Antibody Fv design against ribosomal protein bS16

The target is bS16, a protein of the bacterial small ribosomal subunit.

Target sequence: MAVRIRFARHGRKKSPFYRLVVADSRSPRDGKFIELIGTYNPMTDPAELKVNEERALYWLKQGATPSDTARAVLKKTGVWEKFEAEKA

The site spans strands bearing Arg4, Arg6, Arg9 and Tyr18, a basic loop from Ser25 to Arg29, and a stretch from Gly63 to Val73 that runs into a helix. The binder is an antibody Fv.

Starting heavy and light chains: VH: QVQLVQSGAEMKKPGSSVKVSCKASGGSVNEFKTDWVRQAPGQGLEWMGGIFLIFDLLKYAEKFQGRLTITADRATNTAYMELSSLRFEDTAIYYCARSDGDDYSEDVFAYWGQGTLVTVSS VL: DIVMTQSPLSLPVTPGEPASISCRSNQSLQDRSGENLLNWYLQRPGQSPQVLIYFVSNRLPGVPDRFSGSGSGTDFTLKISRVEAEDVGVYYCMQSSEYPYTFGPGTKVDIK

Structure prediction before any mutation:
Amino acid sequence: MAVRIRFARHGRKKSPFYRLVVADSRSPRDGKFIELIGTYNPMTDPAELKVNEERALYWLKQGATPSDTARAVLKKTGVWEKFEAEKA
Amino acid sequence: QVQLVQSGAEMKKPGSSVKVSCKASGGSVNEFKTDWVRQAPGQGLEWMGGIFLIFDLLKYAEKFQGRLTITADRATNTAYMELSSLRFEDTAIYYCARSDGDDYSEDVFAYWGQGTLVTVSS
Amino acid sequence: DIVMTQSPLSLPVTPGEPASISCRSNQSLQDRSGENLLNWYLQRPGQSPQVLIYFVSNRLPGVPDRFSGSGSGTDFTLKISRVEAEDVGVYYCMQSSEYPYTFGPGTKVDIK
Repeated sequence: MAVRIRFARHGRKKSPFYRLVVADSRSPRDGKFIELIGTYNPMTDPAELKVNEERALYWLKQGATPSDTARAVLKKTGVWEKFEAEKA
Repeated sequence: QVQLVQSGAEMKKPGSSVKVSCKASGGSVNEFKTDWVRQAPGQGLEWMGGIFLIFDLLKYAEKFQGRLTITADRATNTAYMELSSLRFEDTAIYYCARSDGDDYSEDVFAYWGQGTLVTVSS
Repeated sequence: DIVMTQSPLSLPVTPGEPASISCRSNQSLQDRSGENLLNWYLQRPGQSPQVLIYFVSNRLPGVPDRFSGSGSGTDFTLKISRVEAEDVGVYYCMQSSEYPYTFGPGTKVDIK
């Protein structure tokens, strides 16, 4: 199964709120996802970012591919660096 | 429905700079990644770089590093590219393109601007 | 940089006949999850490019089912089952597996 880590937009048009999700790469349009592993609210100052590190690491180790935005967020939280270190 | 409208054609001399704007109507531009792609006369497409402001994502193709600046203005729903130290080979149509990043991929360019012709001549 | 090639570079076609366009990369476009990050665009004369197919075989809404994509790894194909007049233009494959994103040189489809 091709599994991706990506953001899914949730919330109102003028007040976006994002979910960091694990989803099948071939079914992103129907909004289905396998697991919610974080949230991102860009409307706060500073922006509010929550990532479940344990679940993110689990899925990365299972071969899930983060989108460019998801990878950027995982780097900001230190999860990506931890994944790279544990891979070695 | 998102519509991307770019600034008008530019005539530039070698060594100068050009700034091209890309304004979205409908939807919020700053919630989607904006990429810049150029096409020299009679040639193919060349990706230059992209920005996704709210995720602090900013990428440039290495050949443009140091000459290309991509920015976005959330308040006006406008993305910009500025290319400096222009050369004759920079003559091209410059396109902005957007992905619908929350449904499938940030790298699928679903919406394109009309293109901006930049001509570099002495 | 990933180098993309296409063949043929020029493809004259008779309306109603099939057409096939090959796209090749110099390294695998398959990501860690097994997905191949290869997209197809059409640029009609005088127009901006438009995406037809993402991730090898997924048609965008509004793209006719006469367009189909296939392939994996380094070898990909776009097929048009019955070419129509509106299909004239230049077809580009594009990889997004790593930066910088790169396009193939284009295949010009024209009515002969």

Numbering is sequential along each chain. Binder residues are marked heavy or light, and all others are the target's. Every structure and outcome here comes from prediction, and none from measurement. Each variant is built from, and compared with, the best design so far.

1. Light Arg32→Ile / light Glu35→His, both in CDR-L1, lowers predicted affinity. Two charged side chains are removed, but neither the starting design nor the variant settles into a reliable pose, so contacts cannot explain the difference. The starting design stays.

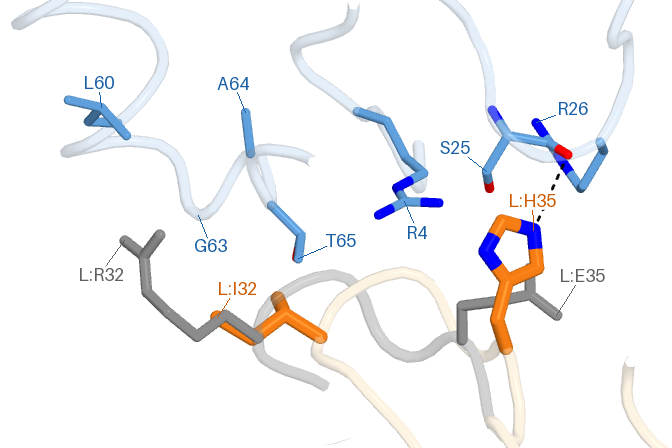
Light Arg32→Ile / light Glu35→His near target Arg4, Arg26 and Thr65, with old side chains gray, new ones orange and target residues blue. Throughout, dashed lines are the polar contacts of just the one model drawn; some don't hold up in repeat predictions, and the text doesn't count them.

2. With heavy Val29→Gln in CDR-H1 / heavy Ser105→His in CDR-H3, computed binding goes up, and both changes are kept. The Fv now has a well-defined pose. Heavy His105 only grazes Ser25 and heavy Gln29 makes no lasting contact, so the direct contacts say little about why, or about which change is responsible.

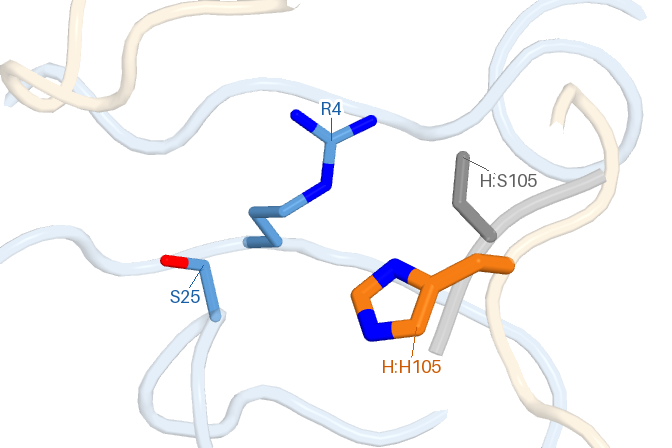
Heavy Ser105→His with target Arg4 and Ser25.

3. Heavy Ile54→Val in CDR-H2 / light Arg32→Tyr is far less likely to bind, by the model, and is dropped. Heavy Ile54 lay against Tyr18 and Pro42, with its backbone hydrogen-bonded to Tyr40. Light Arg32 hydrogen-bonded to the backbone of Leu60 and Ala64 and rested against Gly63 and Phe83. The variant has no dependable pose. Tyrosine cannot reproduce arginine's spread of hydrogen-bond donors, and valine offers less nonpolar surface, so either loss could matter.

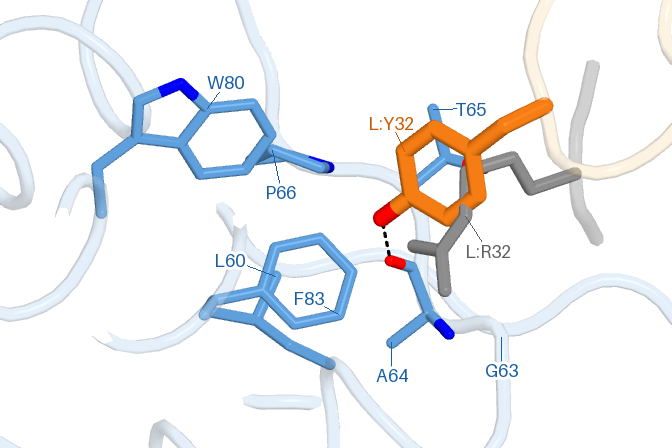
Light Arg32→Tyr with target Leu60, Gly63, Ala64 and Phe83.

4. For heavy Glu31→Asp in CDR-H1 / heavy Gly101→Pro in CDR-H3, predicted affinity is higher, and the pair carries forward. Heavy Glu31 merely brushed Tyr18, whereas the shorter aspartate hydrogen-bonds to it and forms a salt bridge with Arg9. Heavy position 101 has no stable contact either way, though proline may stiffen the loop. Elsewhere, light Glu35 gains a salt bridge with Arg26 and heavy Lys59 no longer sits near the like-charged Lys75. Better charge matching is a plausible cause.

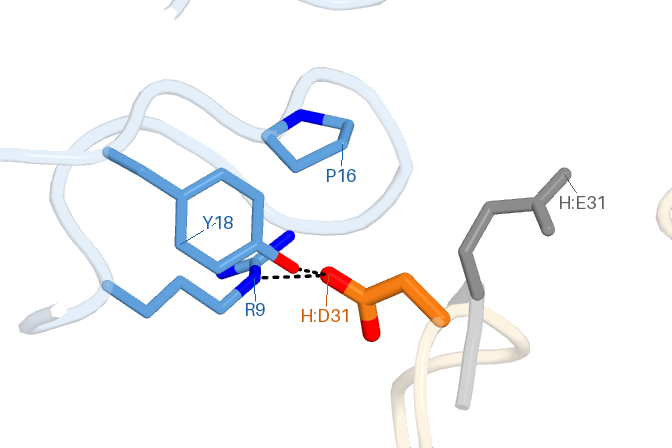
Heavy Glu31→Asp with target Arg9, Pro16 and Tyr18.

5. Heavy Ile54→Leu raises computed binding and joins the best design so far. Leucine keeps the same contacts with Tyr18 and Pro42 and the backbone hydrogen bond to Tyr40. Heavy Tyr104 gains contact with Ala8, while heavy Asp31 loses its bond to Tyr18. Leucine's different branching may fit this patch better, but the contacts give no clear reason.

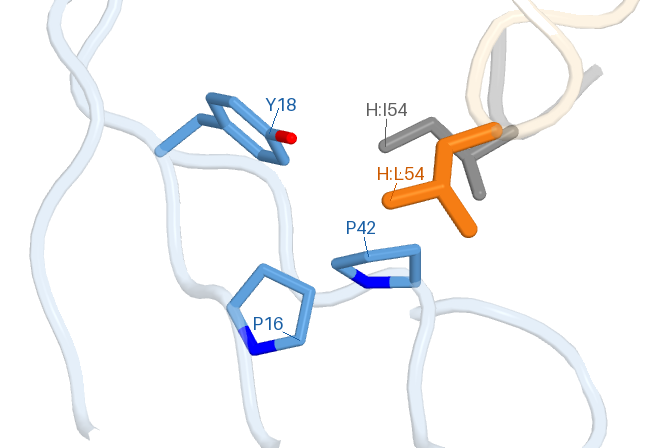
Heavy Ile54→Leu with target Pro16, Tyr18 and Pro42.

6. Heavy Gln29→Leu / light Tyr99→Thr, the latter in CDR-L3, gives lower predicted affinity and is set aside. Heavy Gln29 had come to rest against Arg9, and light Tyr99 both touched and hydrogen-bonded to Asp68. Neither replacement holds a contact, and threonine is probably too short to reach. Heavy Lys59 now pairs with Asp68, but heavy Asp107 also approaches that like charge, and light Glu35 loses its salt bridge with Arg26.

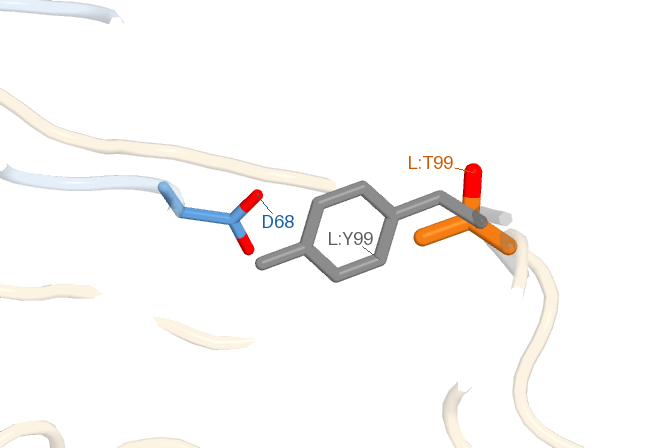
Light Tyr99→Thr with target Asp68.

7. With heavy His105→Ser / light Arg32→Phe, computed binding goes down sharply, and neither change is kept. Heavy His105 had been hydrogen-bonding to Arg6 and the Ser25 backbone, and light Arg32 to the backbone of Leu60 and Ala64. The variant cannot be placed with confidence. Serine has less reach than histidine and the phenylalanine side chain has no donor, so both are reasonable suspects.

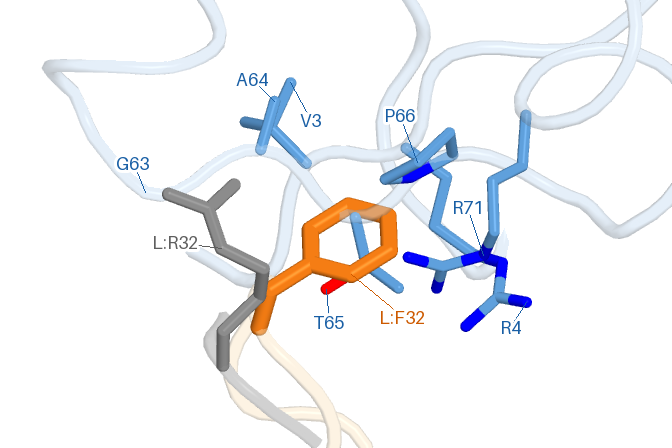
Light Arg32→Phe, with the variant laid onto the earlier design's pose, near target Gly63, Ala64 and Thr65.

8. Light Asn58→Met in CDR-L2 makes the Fv more likely to bind, by the model, and is kept. Both residues lie against Arg26, and nearby light Phe55 gains contact with Ser25 and Arg26. The long, uncharged methionine may fit better along the arginine's hydrocarbon stem and help seat the loop.

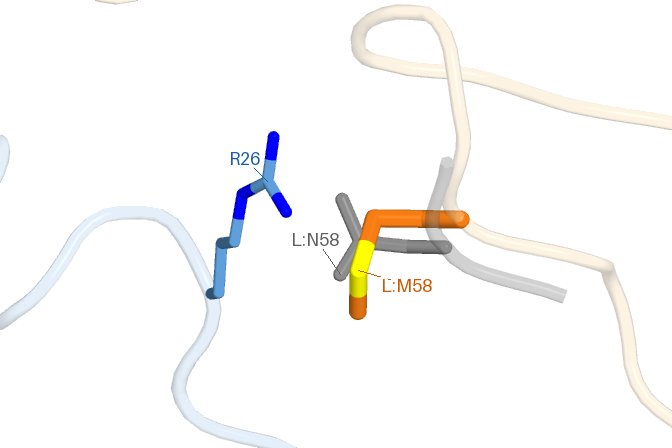
Light Asn58→Met with target Arg26.

9. After light Met58→Asp, predicted affinity is lower, so methionine stays. Aspartate forms a salt bridge with Arg26, and heavy Tyr104 gains contact with Ser27, Pro28 and Arg29, yet these do not compensate. The charge pair may not repay the cost of stripping water from both partners. Together with the asparagine result, this suggests that nonpolar contact suits the position better.

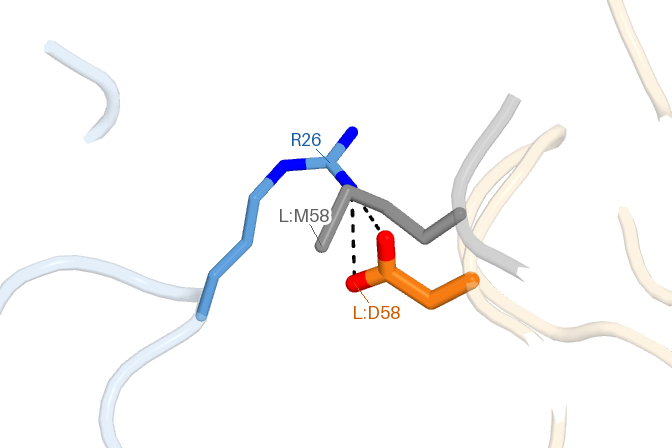
Light Met58→Asp with target Arg26.

10. Computed binding goes up with heavy Gly27→Glu in CDR-H1 / heavy Ala110→Glu in CDR-H3, and this becomes the best design so far. Neither original residue had a steady contact. Heavy Glu27 now hydrogen-bonds to Lys13 through its own backbone, and heavy Glu110 forms a salt bridge with Arg29. Heavy Asp100 also pairs with Arg29, and heavy Asn30 meets Lys14. Added negative charge probably suits these basic loops, although the two changes cannot be separated.

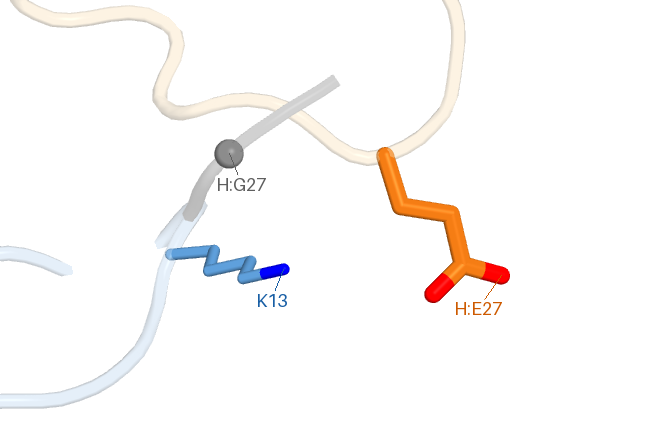
Heavy Gly27→Glu with target Lys13, the old binder laid onto the new pose.

11. Heavy Asn30→Gly in CDR-H1 / heavy Glu106→Gln in CDR-H3 is less likely to bind, by the model, and is discarded. Glycine gives up the Lys14 contact, and heavy Glu27 loses its bond to Lys13. Heavy Glu106 hydrogen-bonded to Ser67, Thr69 and the backbone of Asp68 and Thr69, while glutamine retains only a bond to Thr69. Heavy Asp103 steps in at Ser67 and Thr69. A carboxylate may suit this helix start well enough to offset repulsion from Asp68.

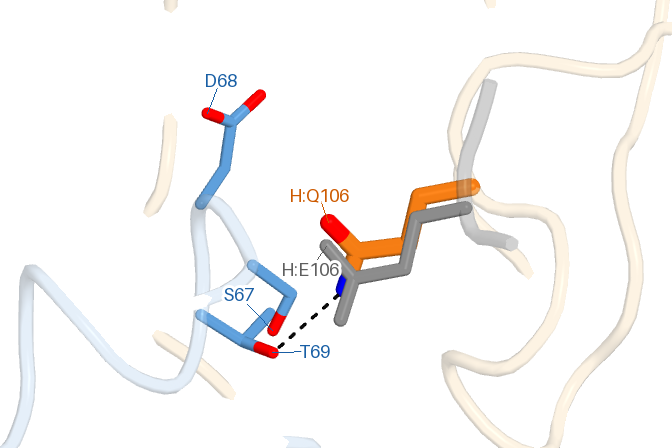
Heavy Glu106→Gln with target Ser67, Asp68 and Thr69.

12. Heavy Leu54→Ser / light Ser57→Arg, the latter in CDR-L2, brings predicted affinity down and is not kept. Heavy Ser54 preserves the Tyr40 bond and Pro42 contact, though with a smaller side chain. Light Ser57 hydrogen-bonded to Arg26, whereas the new arginine makes no lasting contact, perhaps repelled by it. Heavy Asp31 also loses its salt bridge with Arg9, and heavy Asp100 switches from Arg29 to Arg9.

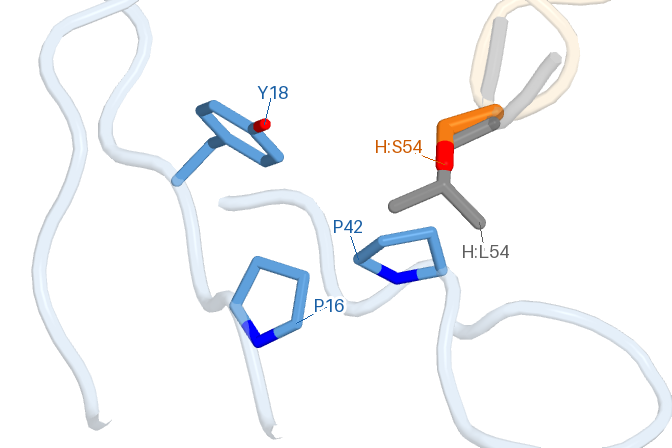
Heavy Leu54→Ser with target Pro16, Tyr18 and Pro42.

13. For light Ser33→Asn / light Leu37→His, both in CDR-L1, predicted affinity is much lower, and both are dropped. The backbone of light Ser33 hydrogen-bonded to Gly63 and Thr65. Asparagine still touches Ala2 but trades those bonds for one to the Val3 backbone. Light His37 loses leucine's faint contact with Arg4, and heavy Tyr104 and light Phe55 lose contacts too. The larger residue at light position 33 may push the loop out of register.

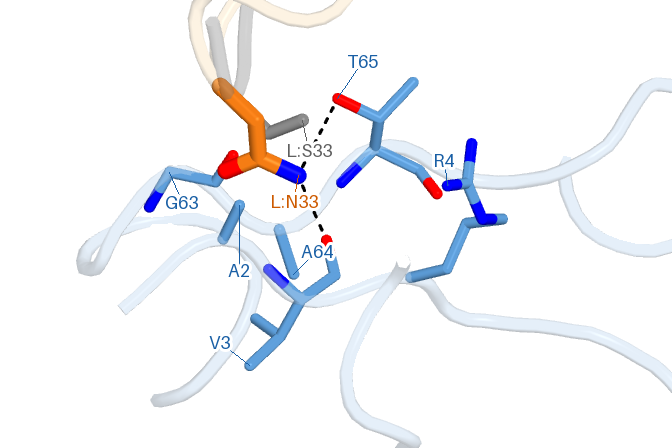
Light Ser33→Asn with target Ala2, Val3, Gly63 and Thr65.

14. Heavy Asp31→Ser / heavy Leu57→Tyr, the latter in CDR-H2, causes a large fall in computed binding and is rejected. Heavy Asp31 paired with Arg9, touched Pro16 and had regained its Tyr18 hydrogen bond. The uncharged serine only skims Arg9 and Tyr18. Heavy Leu57 covered Asp68 and Thr69, while tyrosine meets only Asp68. The lost salt bridge probably contributes, but the bulky ring may as well.

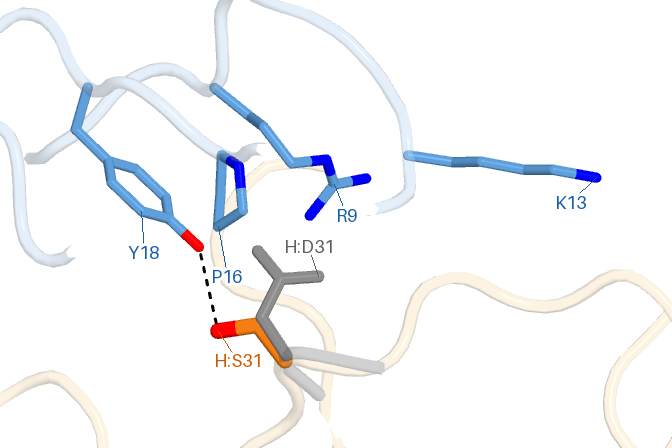
Heavy Asp31→Ser with target Arg9, Pro16 and Tyr18.

15. The model rates heavy Leu54→Arg / light Tyr101→Asp, the latter in CDR-L3, far less likely to bind, so neither is kept. Heavy Arg54 touches Tyr18, Tyr40 and Pro42, but CDR-H1 loses contacts with Lys13, Lys14 and Pro16. Light Asp101 loses tyrosine's hydrogen bond to Asp68, and heavy Asp107 moves near that acid. Both new charges may be misplaced, one on a largely nonpolar patch and the other near a like charge.

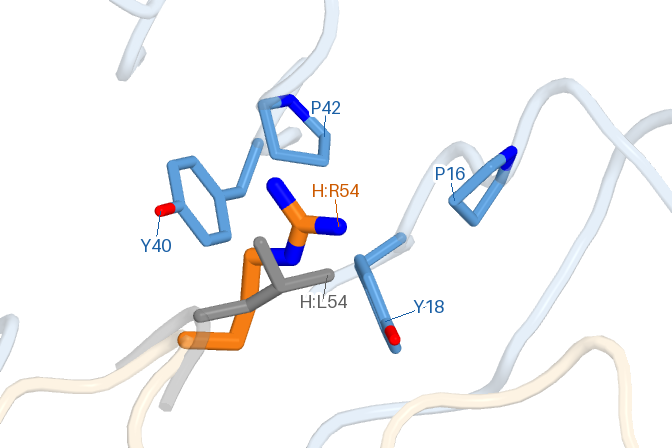
Heavy Leu54→Arg with target Tyr18, Tyr40 and Pro42.

16. With heavy Asp103→Ser in CDR-H3 / light Phe55→Leu in CDR-L2, predicted affinity is about the same, and the best design so far stands. Heavy Ser103 touches Arg29 without the former salt bridge, perhaps tolerated because other acids serve that arginine. Light Leu55 loses contact with Arg4 but keeps its contact with Ser25 and the backbone hydrogen bond to Arg26.

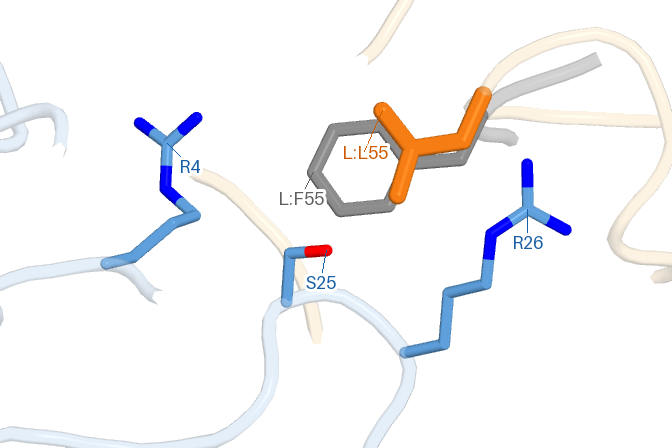
Light Phe55→Leu with target Arg4, Ser25 and Arg26.

17. Computed binding goes down for light Ser57→Phe / light Tyr101→Arg, and the pair is left behind. Light Phe57 leans on Arg26 in place of serine's hydrogen bond, and light Arg101 replaces tyrosine's hydrogen bond to Asp68 with a salt bridge. Backbone bonds from light Ser33 to Gly63 and light Phe55 to Arg26 disappear, suggesting that the new side chains shift the light chain.

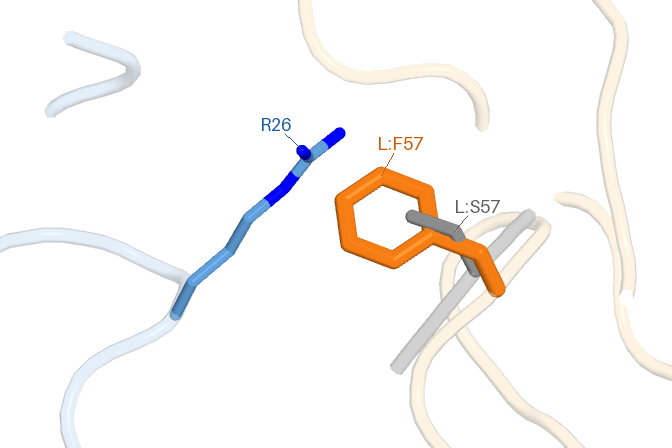
Light Ser57→Phe with target Arg26.

18. Heavy Tyr104→Leu in CDR-H3 leaves computed binding essentially unchanged and is not adopted. Tyrosine lay against Arg6, Ser27, Pro28 and Arg29 and hydrogen-bonded to Arg6 and the backbone of Pro28 and Gly31. Leucine makes only glancing contact with Arg6. The contacts do not explain why this costs so little.

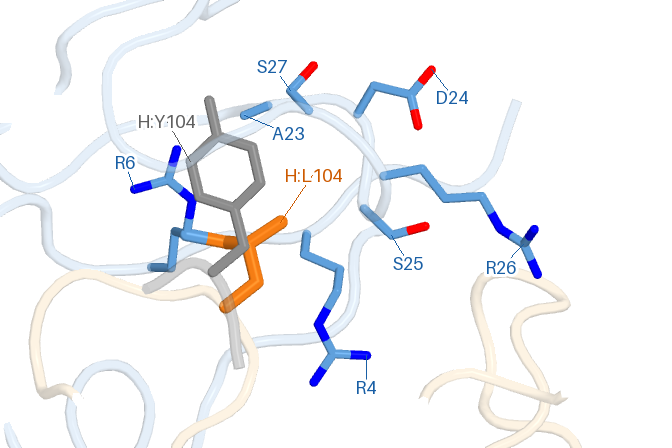
Heavy Tyr104→Leu with target Arg6 and Ser27.

The best design overall is variant 10, with a confidently modelled interface and far higher predicted affinity than the start. It carries heavy Gly27→Glu / Val29→Gln / Glu31→Asp / Ile54→Leu / Gly101→Pro / Ser105→His / Ala110→Glu and light Asn58→Met.

Final heavy and light chains: VH: QVQLVQSGAEMKKPGSSVKVSCKASGESQNDFKTDWVRQAPGQGLEWMGGIFLLFDLLKYAEKFQGRLTITADRATNTAYMELSSLRFEDTAIYYCARSDPDDYHEDVFEYWGQGTLVTVSS VL: DIVMTQSPLSLPVTPGEPASISCRSNQSLQDRSGENLLNWYLQRPGQSPQVLIYFVSMRLPGVPDRFSGSGSGTDFTLKISRVEAEDVGVYYCMQSSEYPYTFGPGTKVDIK

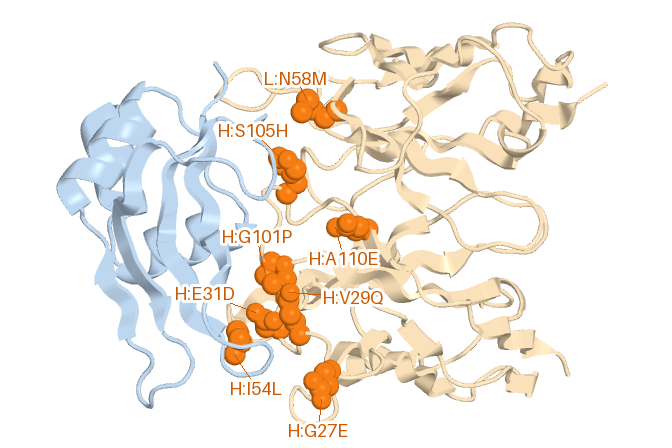
The whole final complex, with the target pale blue, the binder pale orange and side chains that differ from the start as orange spheres.

Against this target, the predictions favor acids facing the basic residues: heavy Asp31 at Arg9, heavy Asp100 and Glu110 at Arg29, light Asp31 at Arg4 and light Glu35 at Arg26. They also favor nonpolar side chains at heavy Leu54 beside Pro42 and light Met58 along Arg26, the two gains isolated by single changes. Heavy Phe55, never varied, fills the space among Phe7, Tyr18, Tyr40, Thr69 and Val73.

The other preferences rest on paired changes and are less certain. The target backbone around Leu60 to Thr65 appears to want arginine at light 32 and a small serine at light 33. Ser67 to Thr69 suits heavy Glu106, heavy Leu57 and the tyrosine hydroxyls at light 99 and 101, while Arg26 suits a small hydrogen-bonding residue at light 57. Heavy 103, heavy 104 and light 55 tolerate the substitutions tried.

The predictions argue against hydrophobic or aromatic replacements for light Arg32, bulk at light 57, charge at heavy 54 or light 101, and removing the acid at heavy 31. They also caution against trading a good nonpolar contact for a salt bridge, as at light 58.